User: The target is a DUF4411 family protein from Actinomycetes: MYLLDANVFMEASRLYYSFELAPGFWRWLADPSMLGRVASIPAVRDEITAGKGDLVSWARTLPSSFWLPDSAGVATALVELANWATAPERAYRQEAIDLFLGSADYQLIAHAMASGATVVTREQRAPGAKRVIKIPDACDSHGLASTDPFTTFRALGLRLT
The starting minibinder is: MAKEIEIKRNNGVSVFSLSGGYVLIIKRLEDGRYYLILFPIEEVDDEDLEELAKEIEKELKEIIKEEGIKPKRPKVVSNNKKLLKLIKKRLKR
How does it sit?

Model: All structures and binding effects here come from computation, not measurement. The binder lays its sheet against a mostly helical surface. Its Val13, Ile25 and Phe39 cover a hydrophobic patch around target Leu78 and Val79, while Tyr35 and Val77 meet target Leu101. Binder Lys27 hydrogen-bonds to target Asn83, and Lys75 forms a salt bridge with target Asp98. Each step changes the incumbent, the best binder so far.

User: True or false: asparagine 10 to arginine, asparagine 11 to phenylalanine and isoleucine 41 to lysine would favor binding.

Model: False; they are predicted to disfavor it. Both asparagines only graze target Asn83, and Ile41 brushes target Asp70 and Ser71. The variant has no reliable placement, and such faint original contacts don't explain why.

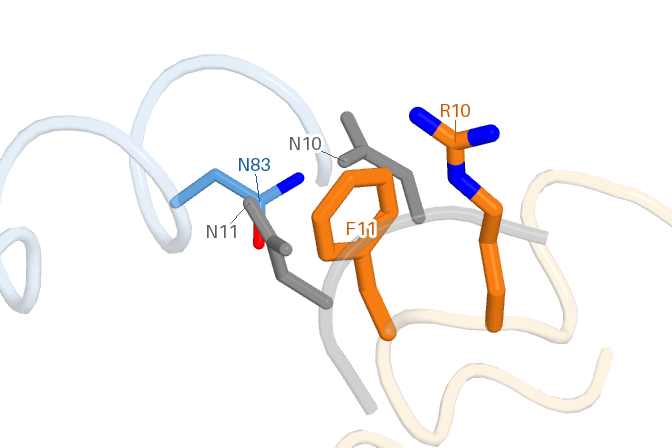
Asparagine 10 to arginine and asparagine 11 to phenylalanine, overlaid on the earlier pose near target Asn83, with old side chains gray, new ones orange and target residues blue. These views use one predicted model apiece and draw its polar contacts as dashes; the discussion ignores those that don't recur across predictions.

User: With proline 74 to alanine and lysine 75 to arginine, should we expect improvement?

Model: Yes, a large one is expected, and this becomes the incumbent. Arg75 keeps the salt bridge to target Asp98 and rests against target Gln94, plausibly helped by its broad, flat charged group. Binder Tyr35 loses its hydrogen bond to Gln94 but gains contact with target Thr86. Position 74 makes no lasting contact either way, though removing proline may suit the strand, so neither change gets sole credit.

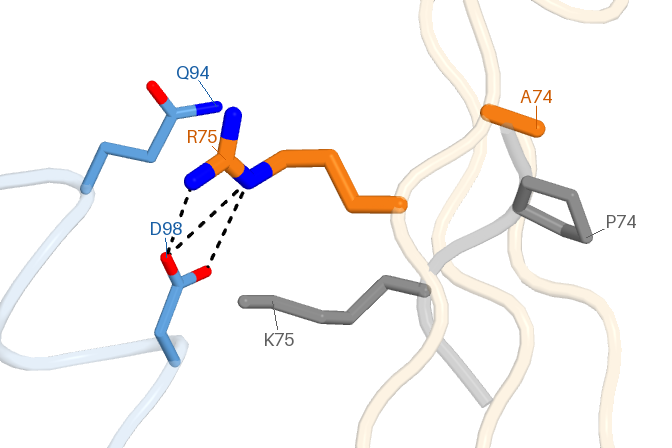
Proline 74 to alanine and lysine 75 to arginine, with target Gln94 and Asp98.

User: Would leucine 29 to glutamate and arginine 75 to tyrosine make the binder better?

Model: Probably not; it looks far worse, with no dependable pose. Tyrosine cannot replace Arg75's charge pairing with target Asp98, and glutamate puts a charge where Leu29 lay against target Thr86. Either could be costly.

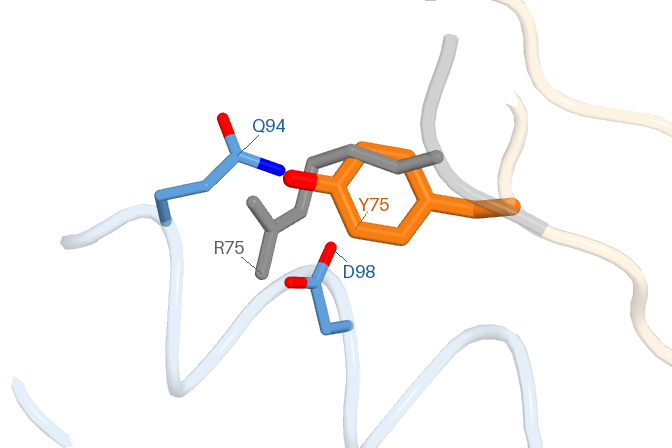
Arginine 75 to tyrosine, with target Gln94 and Asp98.

User: Summarise the consequence of lysine 27 to leucine, tyrosine 35 to lysine and valine 77 to tryptophan.

Model: Greatly reduced predicted binding, and an uncertain placement. Leucine cannot make Lys27's hydrogen bond to target Asn83. Lysine removes the ring that spans target Thr86, Ile97, Asp98 and Leu101, and tryptophan may be too bulky where Val77 meets Leu101.

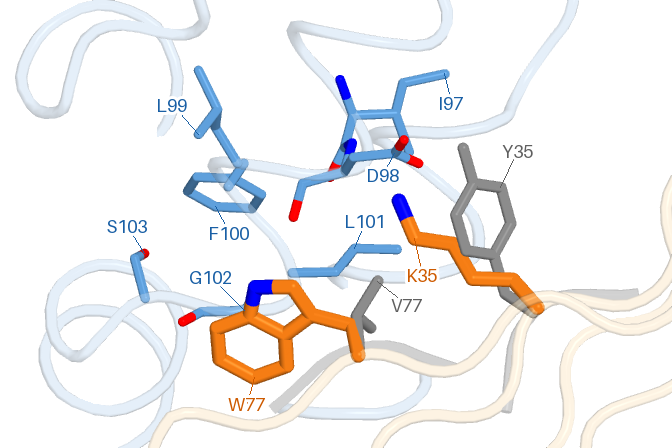
Tyrosine 35 to lysine and valine 77 to tryptophan, overlaid on the earlier pose beside target Ile97, Asp98 and Leu101.

User: True or false: isoleucine 25 to arginine and glutamate 43 to glutamine would favor binding.

Model: False; predicted binding falls sharply, and no clear pose emerges. Ile25 covers target Leu78 and Val79, a greasy spot that probably tolerates charge poorly. Neutral glutamine also gives up Glu43's salt bridge with target Arg45.

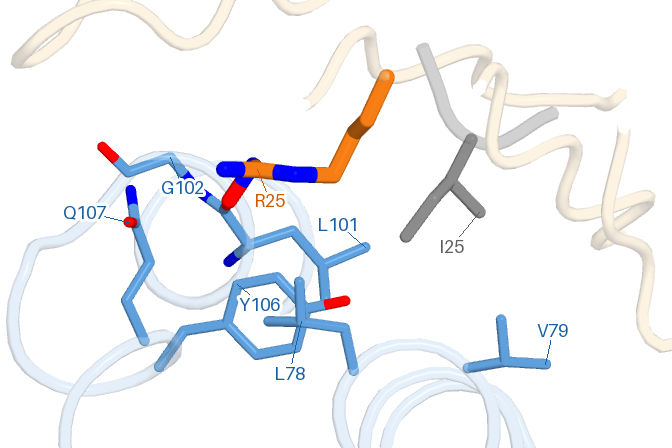
Isoleucine 25 to arginine, with target Leu78, Val79 and Tyr106.

User: If we introduce valine 15 to isoleucine and isoleucine 37 to methionine, should the binder improve?

Model: No, expect a steep decline. Ile15 settles against target Val79, which valine only skimmed, and Met37 adds target Ala82 while keeping Leu101 and Tyr106. Binder Arg75 loses contact with target Gln94. The contacts don't readily explain the drop; perhaps the larger or more flexible side chains disturb a close fit.

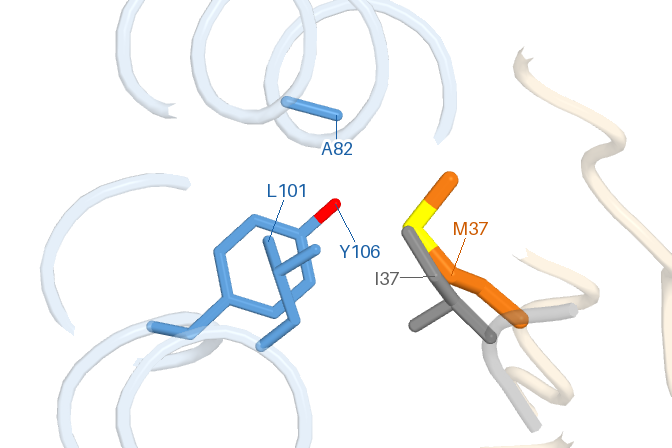
Isoleucine 37 to methionine, with target Ala82, Leu101 and Tyr106.

User: Would phenylalanine 39 to glutamine, valine 77 to histidine and serine 78 to glutamine help?

Model: Probably not; the prediction is much worse, with no settled arrangement. Polar side chains replace Phe39 against target Leu78 and Val77 against target Leu101, while a longer one replaces Ser78, which grazes target Gly102. Lost hydrophobic contact or crowding could be responsible, but no single change can be blamed.

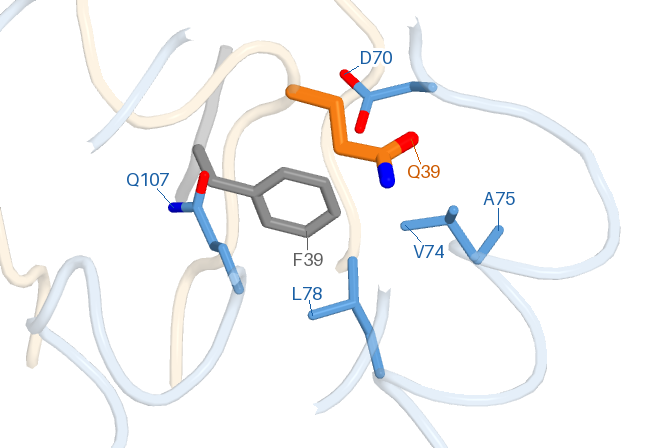
Phenylalanine 39 to glutamine, overlaid on the earlier pose near target Leu78 and Gln107.

User: What is the binding consequence of arginine 9 to asparagine and phenylalanine 39 to leucine?

Model: Reduced binding is predicted. Position 9 remains at the fringe, near target Val79. Leu39 keeps target Leu78 and also reaches Tyr106 and Gln107, but binder Ile25 loses target Val79. That slip on the hydrophobic patch may outweigh the additions.

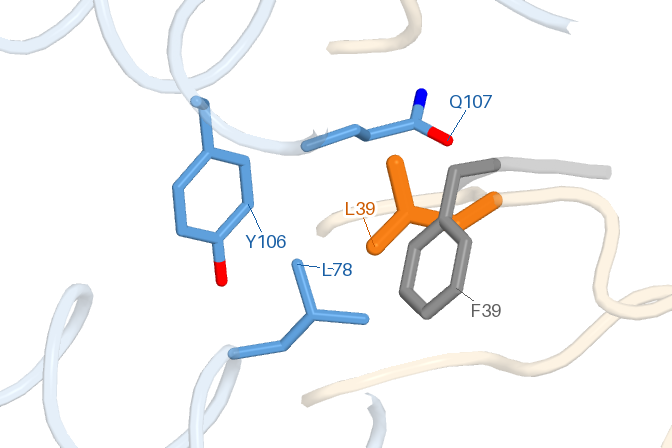
Phenylalanine 39 to leucine, with target Leu78, Tyr106 and Gln107.

User: True or false: asparagine 10 to glutamine, valine 13 to lysine and arginine 75 to glutamate would favor binding.

Model: False; the computed result is far worse, without a trustworthy pose. Asn10 only brushes target Asn83, so the other changes are likelier causes. Lysine brings charge to where Val13 meets target Val79, and Glu75 would face target Asp98 with a like charge.

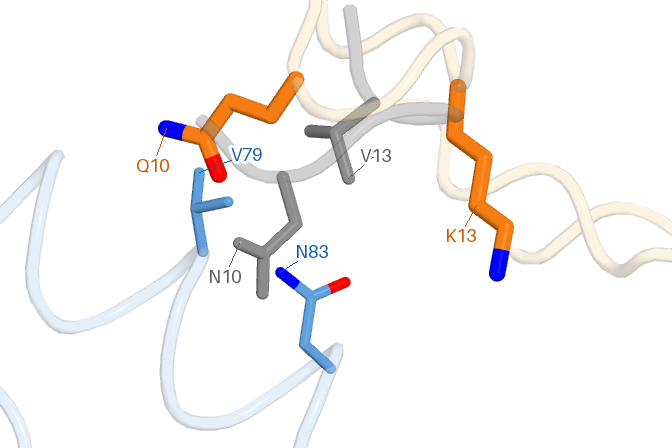
Asparagine 10 to glutamine and valine 13 to lysine, overlaid on the earlier pose near target Val79 and Asn83.

User: Should we expect improvement from arginine 9 to lysine, leucine 29 to glutamate and isoleucine 41 to phenylalanine?

Model: No, expect a large decline and no reliable placement. Arg9 is peripheral, and Ile41 lies against target Asp70, where a ring may fit differently. Glu29 again accompanies a heavy loss, suggesting that target Thr86 prefers a nonpolar neighbor, though this change never appears alone.

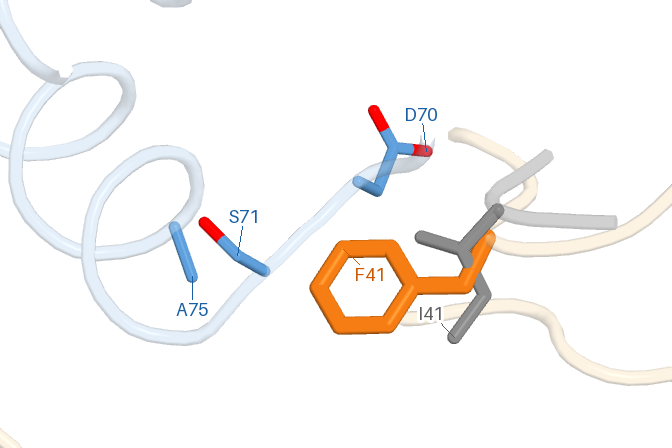
Isoleucine 41 to phenylalanine, with target Asp70, Ser71 and Ala75.

User: Would arginine 9 to glutamine, tyrosine 35 to phenylalanine and arginine 75 to glutamate make it better?

Model: Probably not; it looks far worse. Phe35 lacks the hydroxyl that bonded to target Asp98 and loses target Thr86 and Ile97. Glu75 disengages, probably repelled by Asp98, while Gln9 stays marginal. The binder shifts, and its Arg33 pairs with Asp98 instead, but Lys27, Leu29 and Ile37 all lose contacts.

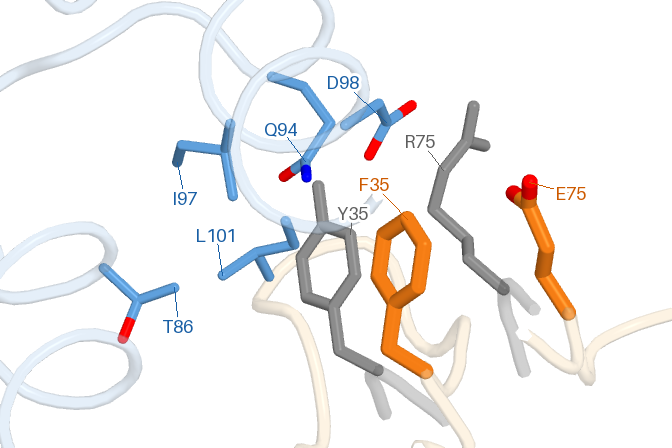
Tyrosine 35 to phenylalanine and arginine 75 to glutamate, with target Gln94, Asp98 and Leu101.

User: Summarise the effect of isoleucine 25 to phenylalanine, isoleucine 41 to tryptophan and arginine 75 to serine.

Model: Weaker modelled binding. Phe25 still covers target Leu78 and Val79, and Trp41 extends from target Asp70 to Ser71 and Ala75. Ser75 hydrogen-bonds to target Gln94 but leaves no salt bridge to Asp98, and binder Ile37 loses target Tyr106. The added bulk apparently cannot make up for that.

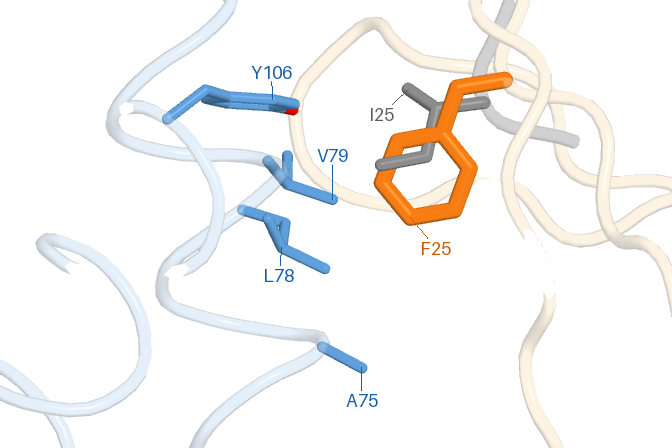
Isoleucine 25 to phenylalanine, with target Leu78, Val79 and Tyr106.

User: True or false: arginine 9 to glycine, lysine 27 to methionine and leucine 29 to phenylalanine would favor binding.

Model: False; they are predicted to disfavor it strongly, leaving the pose unresolved. Methionine lacks the amine that Lys27 offers target Asn83, phenylalanine may crowd target Thr86, and glycine could loosen the binder's loop.

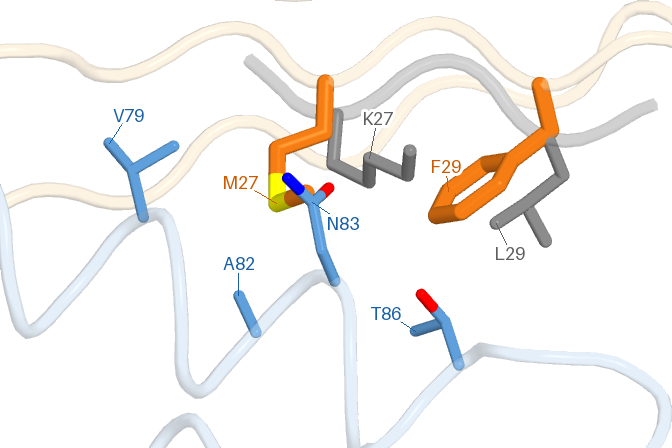
Lysine 27 to methionine and leucine 29 to phenylalanine, with target Asn83 and Thr86.

User: If we introduce lysine 27 to arginine and arginine 33 to phenylalanine, should we expect a gain?

Model: No, a large decline is expected. Arg27 keeps the hydrogen bond to target Asn83 and adds one to Thr86, while binder Tyr35 regains its bond to target Gln94. Phe33 loses only Arg33's faint contact with Gln94. These contacts don't account for the result.

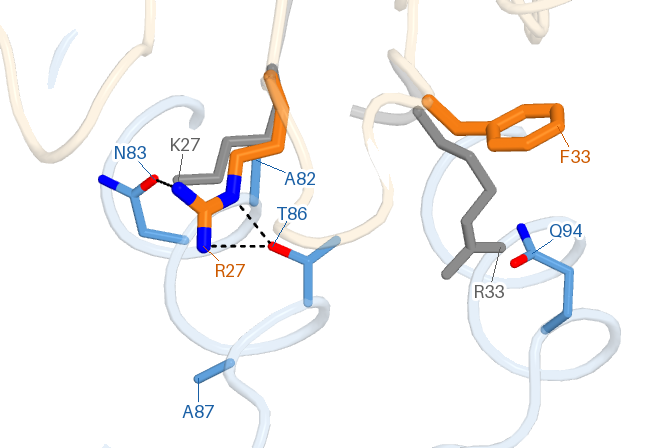
Lysine 27 to arginine and arginine 33 to phenylalanine, with target Asn83, Thr86 and Gln94.

User: Would phenylalanine 39 to glutamine, proline 40 to lysine and glutamate 67 to leucine make the binder better?

Model: Probably, yes; it looks far better and becomes the incumbent. Gln39 leaves target Leu78, lies against Tyr106 and Gln107, and hydrogen-bonds to Gln107 and the backbone of Leu101. Lys40 bonds to Gln107 through its backbone, which in proline has no amide hydrogen to donate. Leu67, in a binder helix, stays off the interface, as Glu67 did.

Gln39 also appeared in a losing step, so its value may depend on freeing position 40 or keeping Val77 and Ser78.

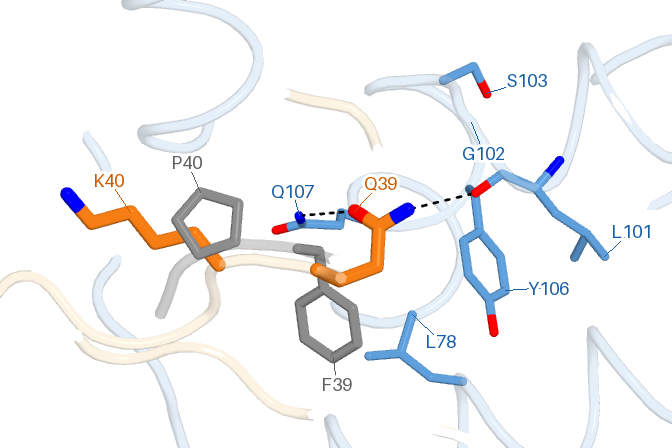
Phenylalanine 39 to glutamine and proline 40 to lysine, with target Leu101, Tyr106 and Gln107.

User: Which design is best overall?

Model: This one, confidently placed and predicted to bind far better than the start: MAKEIEIKRNNGVSVFSLSGGYVLIIKRLEDGRYYLILQKIEEVDDEDLEELAKEIEKELKEIIKELGIKPKRARVVSNNKKLLKLIKKRLKR
It carries forward Ala74 and Arg75, then Gln39, Lys40 and Leu67.

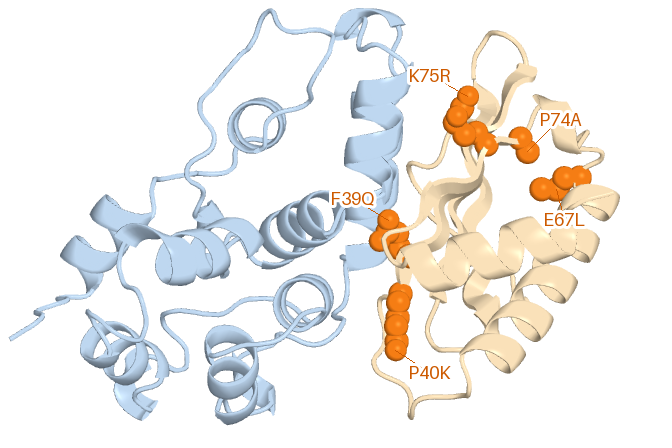
The final complex, with the target pale blue, the binder pale orange and side chains that differ from the start as orange spheres.

User: What does this target want from a binder?

Model: The predictions favor a hydrophobic center of modest side chains: binder Val13 and Ile25 over target Leu78 and Val79, Ile37 and Val77 against target Leu101, and Leu29 beside target Thr86.

Around it they favor matched polar partners. Target Asp98 takes a positive charge from binder position 75, arginine in the best design, and a hydrogen bond from Tyr35. Binder Lys27 serves target Asn83, Glu43 pairs with target Arg45, and Gln39 and the backbone at position 40 engage target Gln107.

They disfavor charge on the hydrophobic patch, an acid facing Asp98, and extra bulk added just to touch more surface. Since the changes come in groups, the case for any one residue remains an inference.